# Editing a minibinder against TsaE

The starting design is a 68-residue helical minibinder that rests its first and third helices against TsaE, a tRNA threonylcarbamoyladenosine biosynthesis protein from Bacteroidota.

Target sequence: MQEFTLPGTAYLEAAAGALIKAAGNRKIWLFDAPMGAGKTTLIQAVCKALRLQGAFSSPTYSIVNEYHGPGGQAAYHMDLYRLKGLDEALDIGIEEYLYSGAYCFIEWPGLIEPLLPDGCFRIKMTIESDSERKILFL

Starting binder: RRPLSREQRRERLRALRAELDRLGGDAFERLLAAVPGLDPEGRSPDDAEQDALFRRFLRAFVAFVEAQ

Folding the sequences together gives this model.
Amino acid sequence: MQEFTLPGTAYLEAAAGALIKAAGNRKIWLFDAPMGAGKTTLIQAVCKALRLQGAFSSPTYSIVNEYHGPGGQAAYHMDLYRLKGLDEALDIGIEEYLYSGAYCFIEWPGLIEPLLPDGCFRIKMTIESDSERKILFL
Amino acid sequence: RRPLSREQRRERLRALRAELDRLGGDAFERLLAAVPGLDPEGRSPDDAEQDALFRRFLRAFVAFVEAQ
Repeated sequence: MQEFTLPGTAYLEAAAGALIKAAGNRKIWLFDAPMGAGKTTLIQAVCKALRLQGAFSSPTYSIVNEYHGPGGQAAYHMDLYRLKGLDEALDIGIEEYLYSGAYCFIEWPGLIEPLLPDGCFRIKMTIESDSERKILFL
Repeated sequence: RRPLSREQRRERLRALRAELDRLGGDAFERLLAAVPGLDPEGRSPDDAEQDALFRRFLRAFVAFVEAQ
């Protein structure tokens, strides 16, 4: 178990670097954090550190947002907060994303736990104060 | 969006068997019987058929999980 104290947003680049180093070759990242912890902001910092750009985005109609990096690799940012059940996860083709070999940064992964492969990178965030977060990761 | 490869389907089915076996009983074999023709060892040469059967298996699996 590793820990990174995030005193404020000025430290997001360092936090992203720590997570990337800890993840190794693990591509499926699971973010367990309360509402308002900054999951999306941290994921964006990780995407920036990986040189991923949002070449296609459909934020109002899409659970899955696609990014592209150097050499054309894809990465997926998924916010599963609105999923109603495992059937809806299958309807969006979640298995195809999980087995694509691309990064998958997943917010609210609890519903899809039965569908997850082994070897996911698990990240927990806690809110310490208005500006400070604590990031725990395996 | 591509279907899983033959190796990926085999690995996924092995993982699902292990998960279901932890519950006891014969749940994996019962689910497999509900999808005739699915080859969990990946020996069938018909990848398109096996992908379709694998997707049917996943639907049966999630229905089973949600019924627990």

On binder helix 3, L58, F61, V62 and V65 cover the target's nonpolar L86, L90, P114 and L115. Binder R12, R55 and R59 pair with nearby acidic side chains, while the N-terminal loop reaches target E95, Y97 and Y99. All structures and outcomes here are computed, with none measured at the bench. Each trial edits the incumbent, the best design so far.

## R1Y/L4M

What would you expect R1Y/L4M to do to binding strength? The prediction is that it weakens it. Binder R1 hydrogen-bonds to target Y97, and L4 lies against target E95 and Y99. With the charge removed and the leucine made a more flexible methionine, the binder cannot be placed reliably. Either edit could be responsible.

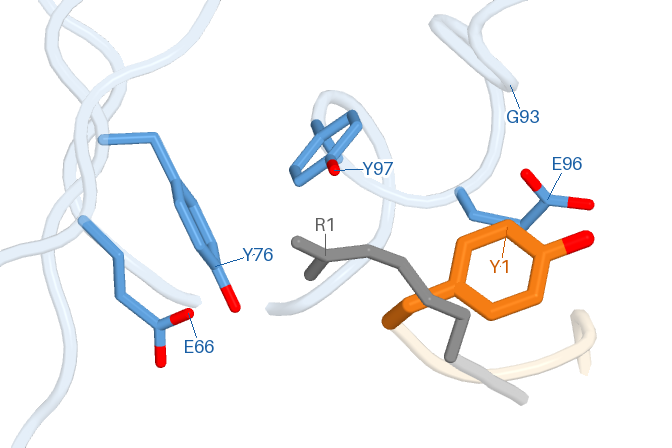
R1Y is shown with the old side chain gray, the new one orange, and target G93, E96 and Y97 among the blue residues. Dashes in these pictures mark polar contacts in a single prediction; some don't hold up in repeat predictions, and the text doesn't count them.

## R55N/R59I

How does R55N/R59I affect recognition of the target? Predicted recognition suffers. Binder R55 forms a salt bridge with target E96, as R59 does with target D87 and D91. Neither replacement is charged, which may explain why no convincing complex emerges.

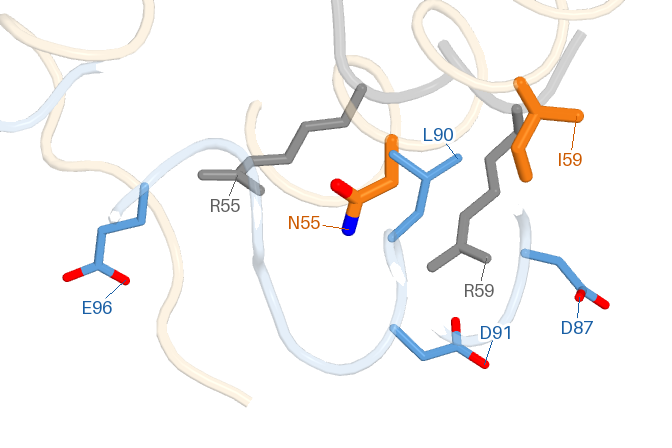
R55N and R59I appear with target D87, L90, D91 and E96.

## E19Y/F61Y

Is E19Y/F61Y bad news for binding? No, predicted binding rises sharply, and this becomes the incumbent. Binder E19 only grazed target P114, whereas Y19 rests against it. Y61 keeps the phenylalanine's contacts with target P114 and L115 and adds a hydrogen bond to the P114 backbone. Aromatic rings suit proline's surface, so both edits may help. The gain comes despite the loss of binder R55's salt bridge.

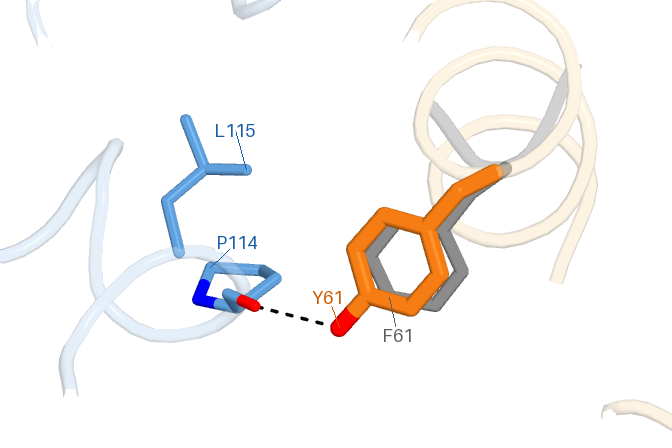
F61Y appears beside target P114 and L115.

## R2Q/L58S

How would you characterise the impact of R2Q/L58S on the bound state? The modelled complex is stabilised, and both edits carry forward. Binder S58 still touches target L90 and turns leucine's packing against target E95 into a hydrogen bond, plausibly a better match for a carboxylate. Q2, like R2, merely brushes target E96, but binder R1 gains a hydrogen bond to the target I92 backbone, and the loop regains packing with target Y97 and E95. Either site could supply the benefit.

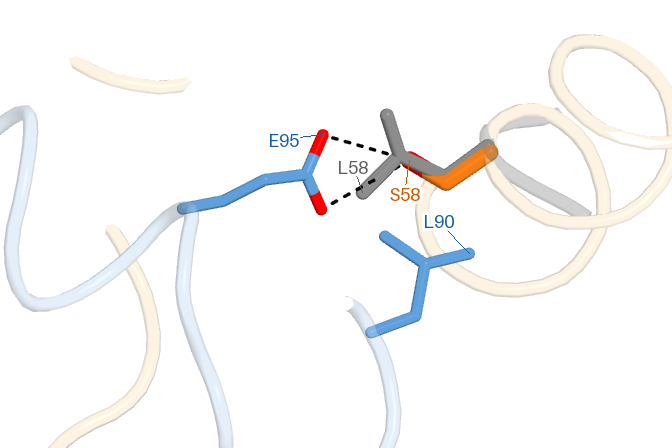
L58S appears with target L90 and E95.

## R1H/V65L

What should R1H/V65L do to binding strength, if anything? It is predicted to weaken it greatly. Binder R1 reaches target I92, E96 and Y97, while V65 meets target P114. Histidine is shorter and mostly neutral, and leucine may crowd the proline, but the variant's placement is too uncertain to separate these explanations.

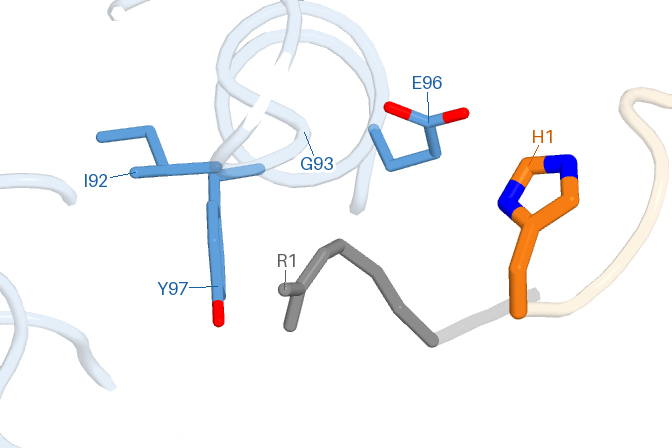
R1H is laid onto the earlier pose beside target I92, G93, E96 and Y97.

## E66M

What happens to recognition with E66M? It falls steeply in the prediction, leaving no dependable pose. Binder E66 sits near the like-charged target D87, so removing its charge might look attractive. Yet it also touches target L86 and hydrogen-bonds to that residue's backbone. Methionine is a poor acceptor, suggesting that this bond outweighs the repulsion.

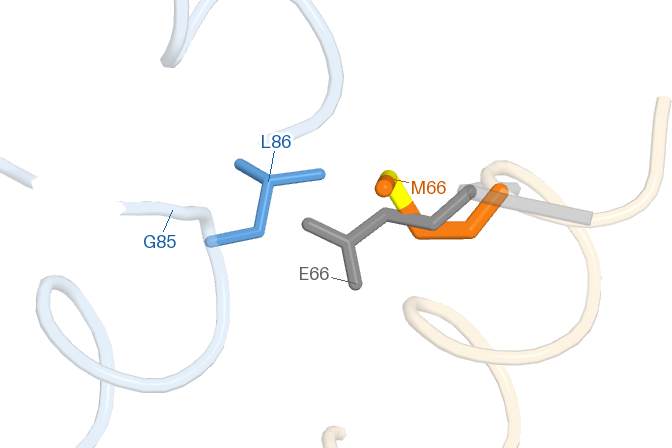
E66M appears with target G85 and L86.

## R1Q/Q2K

Does R1Q/Q2K spell trouble for binding? Yes, predicted binding suffers badly, and the docking becomes uncertain. The edits remove the arginine that bonds to the target I92 backbone and put a positive charge where binder Q2 scarcely reaches target E96. A lysine next door apparently cannot stand in for R1.

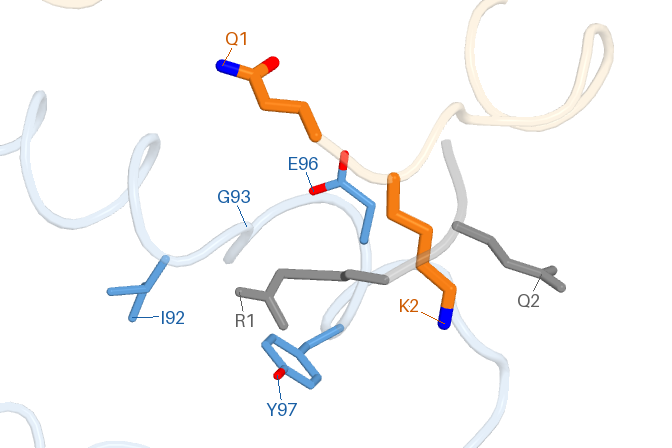
R1Q and Q2K are overlaid on the earlier pose near target I92, E96 and Y97.

## E11D/V62M

How does the bound state respond to E11D/V62M? It is strongly destabilised in the model, with no trustworthy arrangement. Binder E11 leans on target Y99, and V62 fits against target L86 and L90. Aspartate may fall short, methionine may be too long, or both.

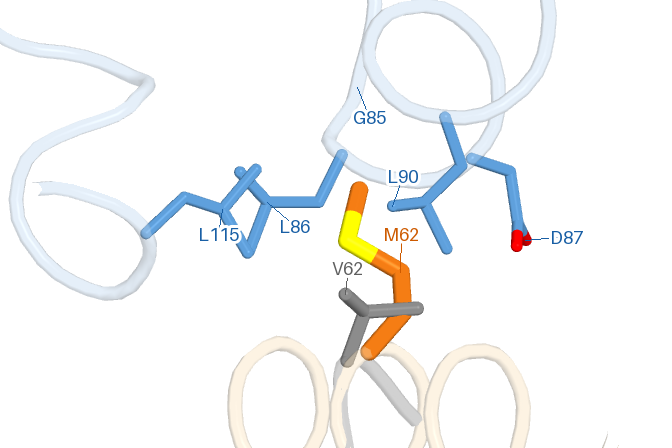
V62M is laid onto the earlier pose among target L86, D87, L90 and L115.

## P3L/Y19E

Would you expect P3L/Y19E to alter binding strength? The computed binding is much weaker. Binder L3 loses proline's faint touch on target E96, and E19 gives up tyrosine's packing against target P114. Binder R12 gains a bond to the P114 backbone, but the loop loses contacts with target I92, E95 and Y97. This supports a role for Y19 without isolating it.

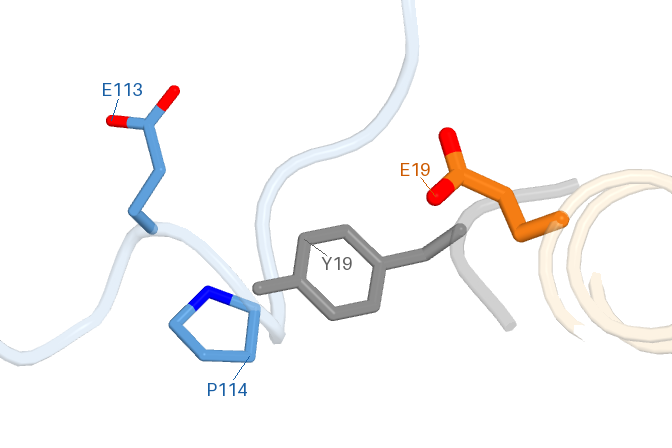
Y19E appears beside target E113 and P114.

## F54R/V62M

How well is the target recognised after F54R/V62M? Far less well, the prediction says, and no clear pose emerges. Binder F54 lies against target E95, where arginine could in principle form a salt bridge. V62M again lengthens the side chain facing target L86 and L90. Its recurrence makes it a suspect, although it is not tested alone.

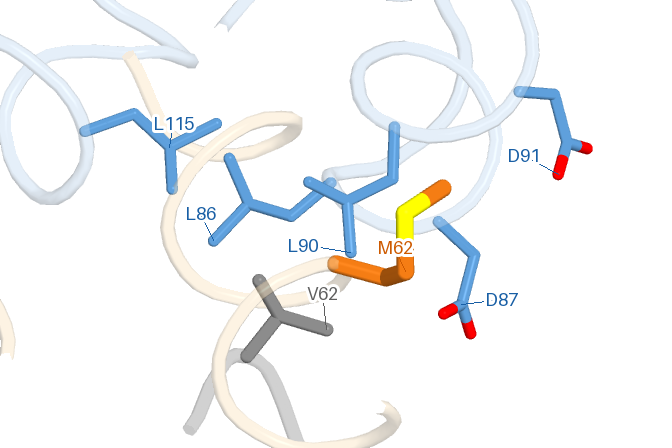
V62M is overlaid on the earlier pose with target L86, L90, D91 and L115.

## E29Y

Is E29Y a setback for binding? Yes, predicted binding drops sharply, and the binder has no reliable placement. E29 sits on binder helix 2 without any lasting target contact, so the contacts do not explain this result.

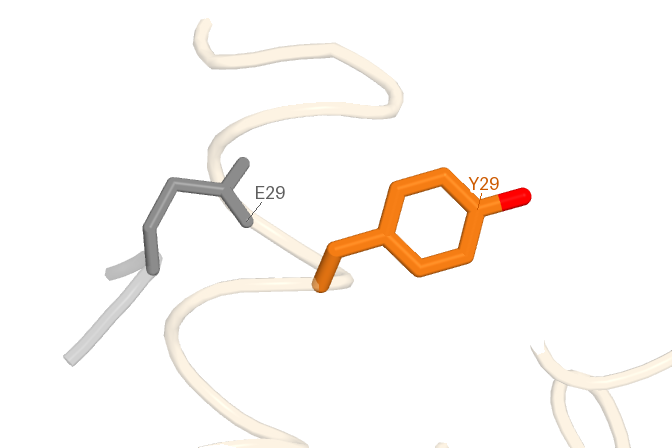
E29Y is laid onto the earlier pose, with no target residue close enough to draw.

## E11W

What does E11W mean for the bound state? The modelled complex is greatly destabilised. Binder W11 still touches target Y99, but the pose shifts. Binder R12 now meets target L90 and R14 meets target Y99, while R1 loses target I92, E96 and Y97. The bulky ring seems to be accommodated at the loop's expense.

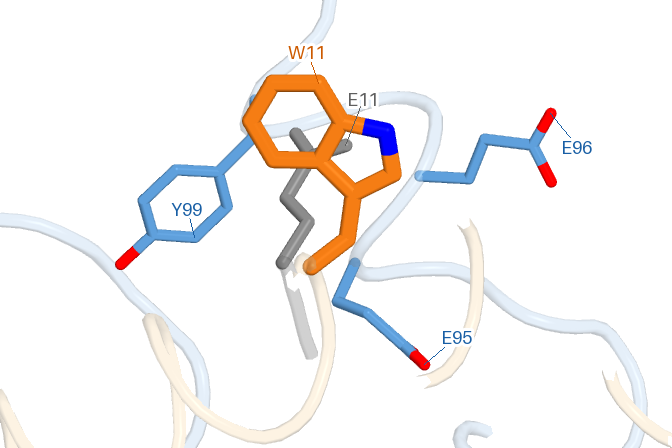
E11W appears with target E95, E96 and Y99, the old binder laid onto the new pose.

## E11R/R12F

What might E11R/R12F do to binding strength? It is predicted to weaken it severely, leaving the pose unresolved. The charge beside target Y99 reverses, and phenylalanine cannot reproduce binder R12's salt bridge to target E95 or its bond to the target L115 backbone. Charge reversal and ring bulk are both possible causes.

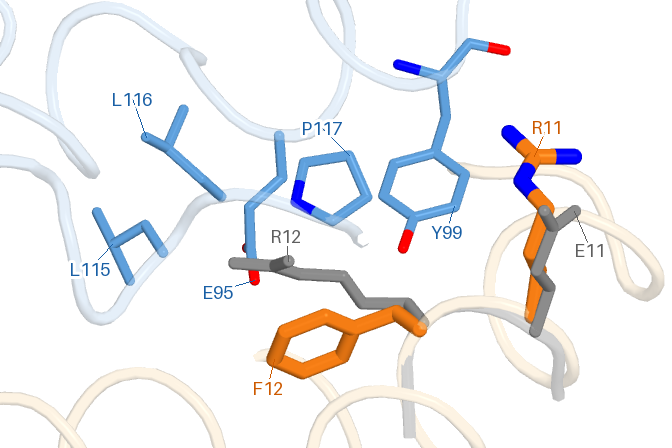
E11R and R12F are overlaid on the earlier pose near target E95, Y99 and L115.

## R12M

What is the effect of R12M on recognition? Predicted recognition improves greatly, giving a new incumbent. Binder M12 keeps the packing against target E95 and Y99 while giving up arginine's salt bridge and backbone bond. Binder L16 now meets target L115, and Y19 reaches target E113. Meanwhile F54 leaves target E95, and R1 trades its bond to target I92 for the backbone of target L90 and D91. A slim, flexible, neutral chain may let helix 1 settle better, which also suggests that losing the salt bridge does not by itself explain E11R/R12F.

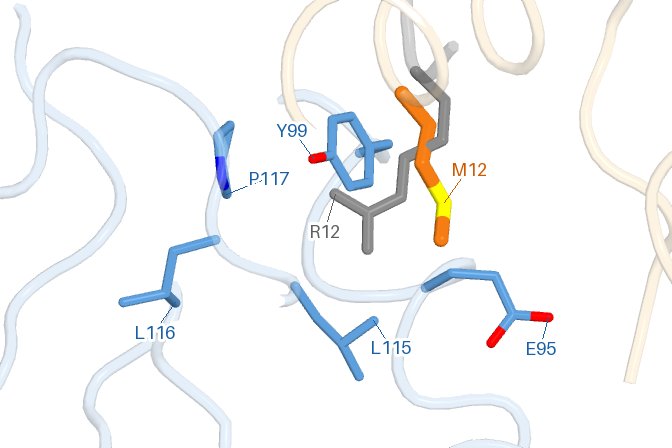
R12M appears among target E95, Y99, L115 and P117.

## R1E/R59Y

Is R1E/R59Y unwelcome news for binding? Yes, computed binding suffers heavily, with no credible docking. Glutamate brings negative charge to where binder R1 lies against target E96, and tyrosine cannot replace R59's salt bridges with target D87 and D91. Both plausibly suit this acidic surface poorly.

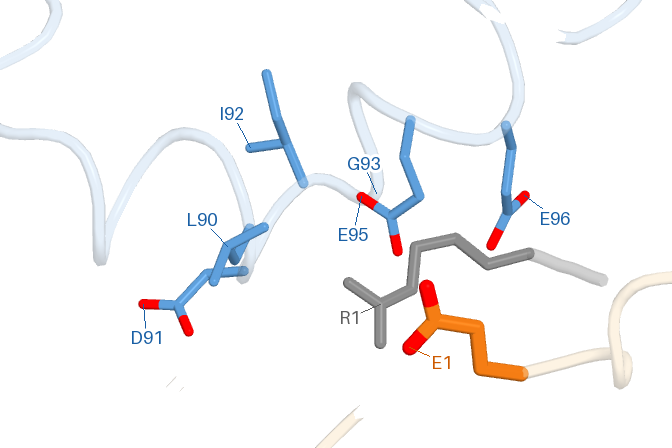
R1E is laid onto the earlier pose near target L90, D91, I92 and E96.

## L4V/Y61I

How would you describe the bound state after L4V/Y61I? It is predicted to be far less stable, and its geometry is uncertain. Valine shortens binder L4's reach toward target E95 and E96. Isoleucine lacks both the ring that covers target P114 and L115 and the hydroxyl for bonding to the P114 backbone. Either loss could matter.

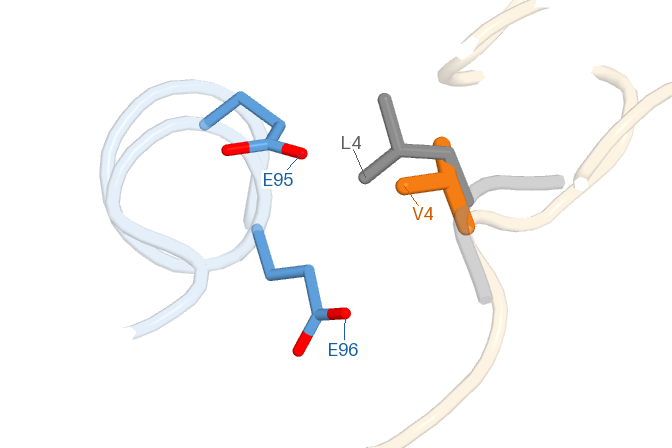
L4V appears beside target E95 and E96.

## What the target wants

The best design carries R2Q/R12M/E19Y/L58S/F61Y and is predicted to bind far better than the start, with a confidently modelled interface.

Final binder: RQPLSREQRREMLRALRAYLDRLGGDAFERLLAAVPGLDPEGRSPDDAEQDALFRRFSRAYVAFVEAQ

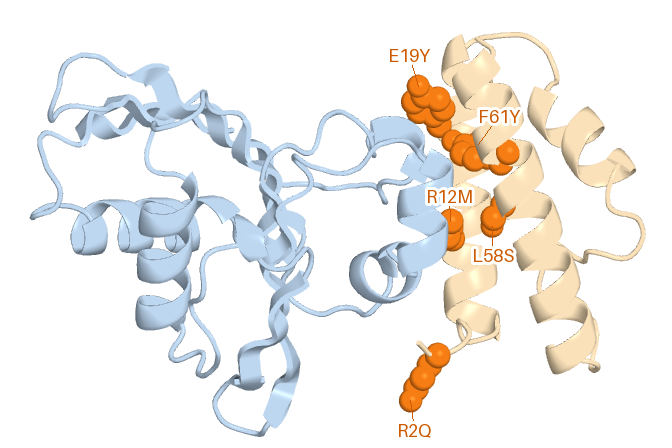
The final complex shows the target in pale blue and the binder in pale orange, with side chains that differ from the start as orange spheres.

The predictions favor tyrosines at binder positions 19 and 61 around target P114, and a flexible nonpolar methionine at 12 against target E95 and Y99. Only the methionine's benefit is isolated. They also favor keeping binder R1 and R59 along the acidic stretch, L4 beside target E95 and E96, compact valines at 62 and 65, and E66 as an acceptor for the target L86 backbone. A small polar serine fits at binder position 58.

They argue against tryptophan at binder position 11, methionine at 66 and, for unexplained reasons, tyrosine at 29. Less directly, the paired edits caution against replacing R1 or R59, removing either interface tyrosine, or enlarging the valines.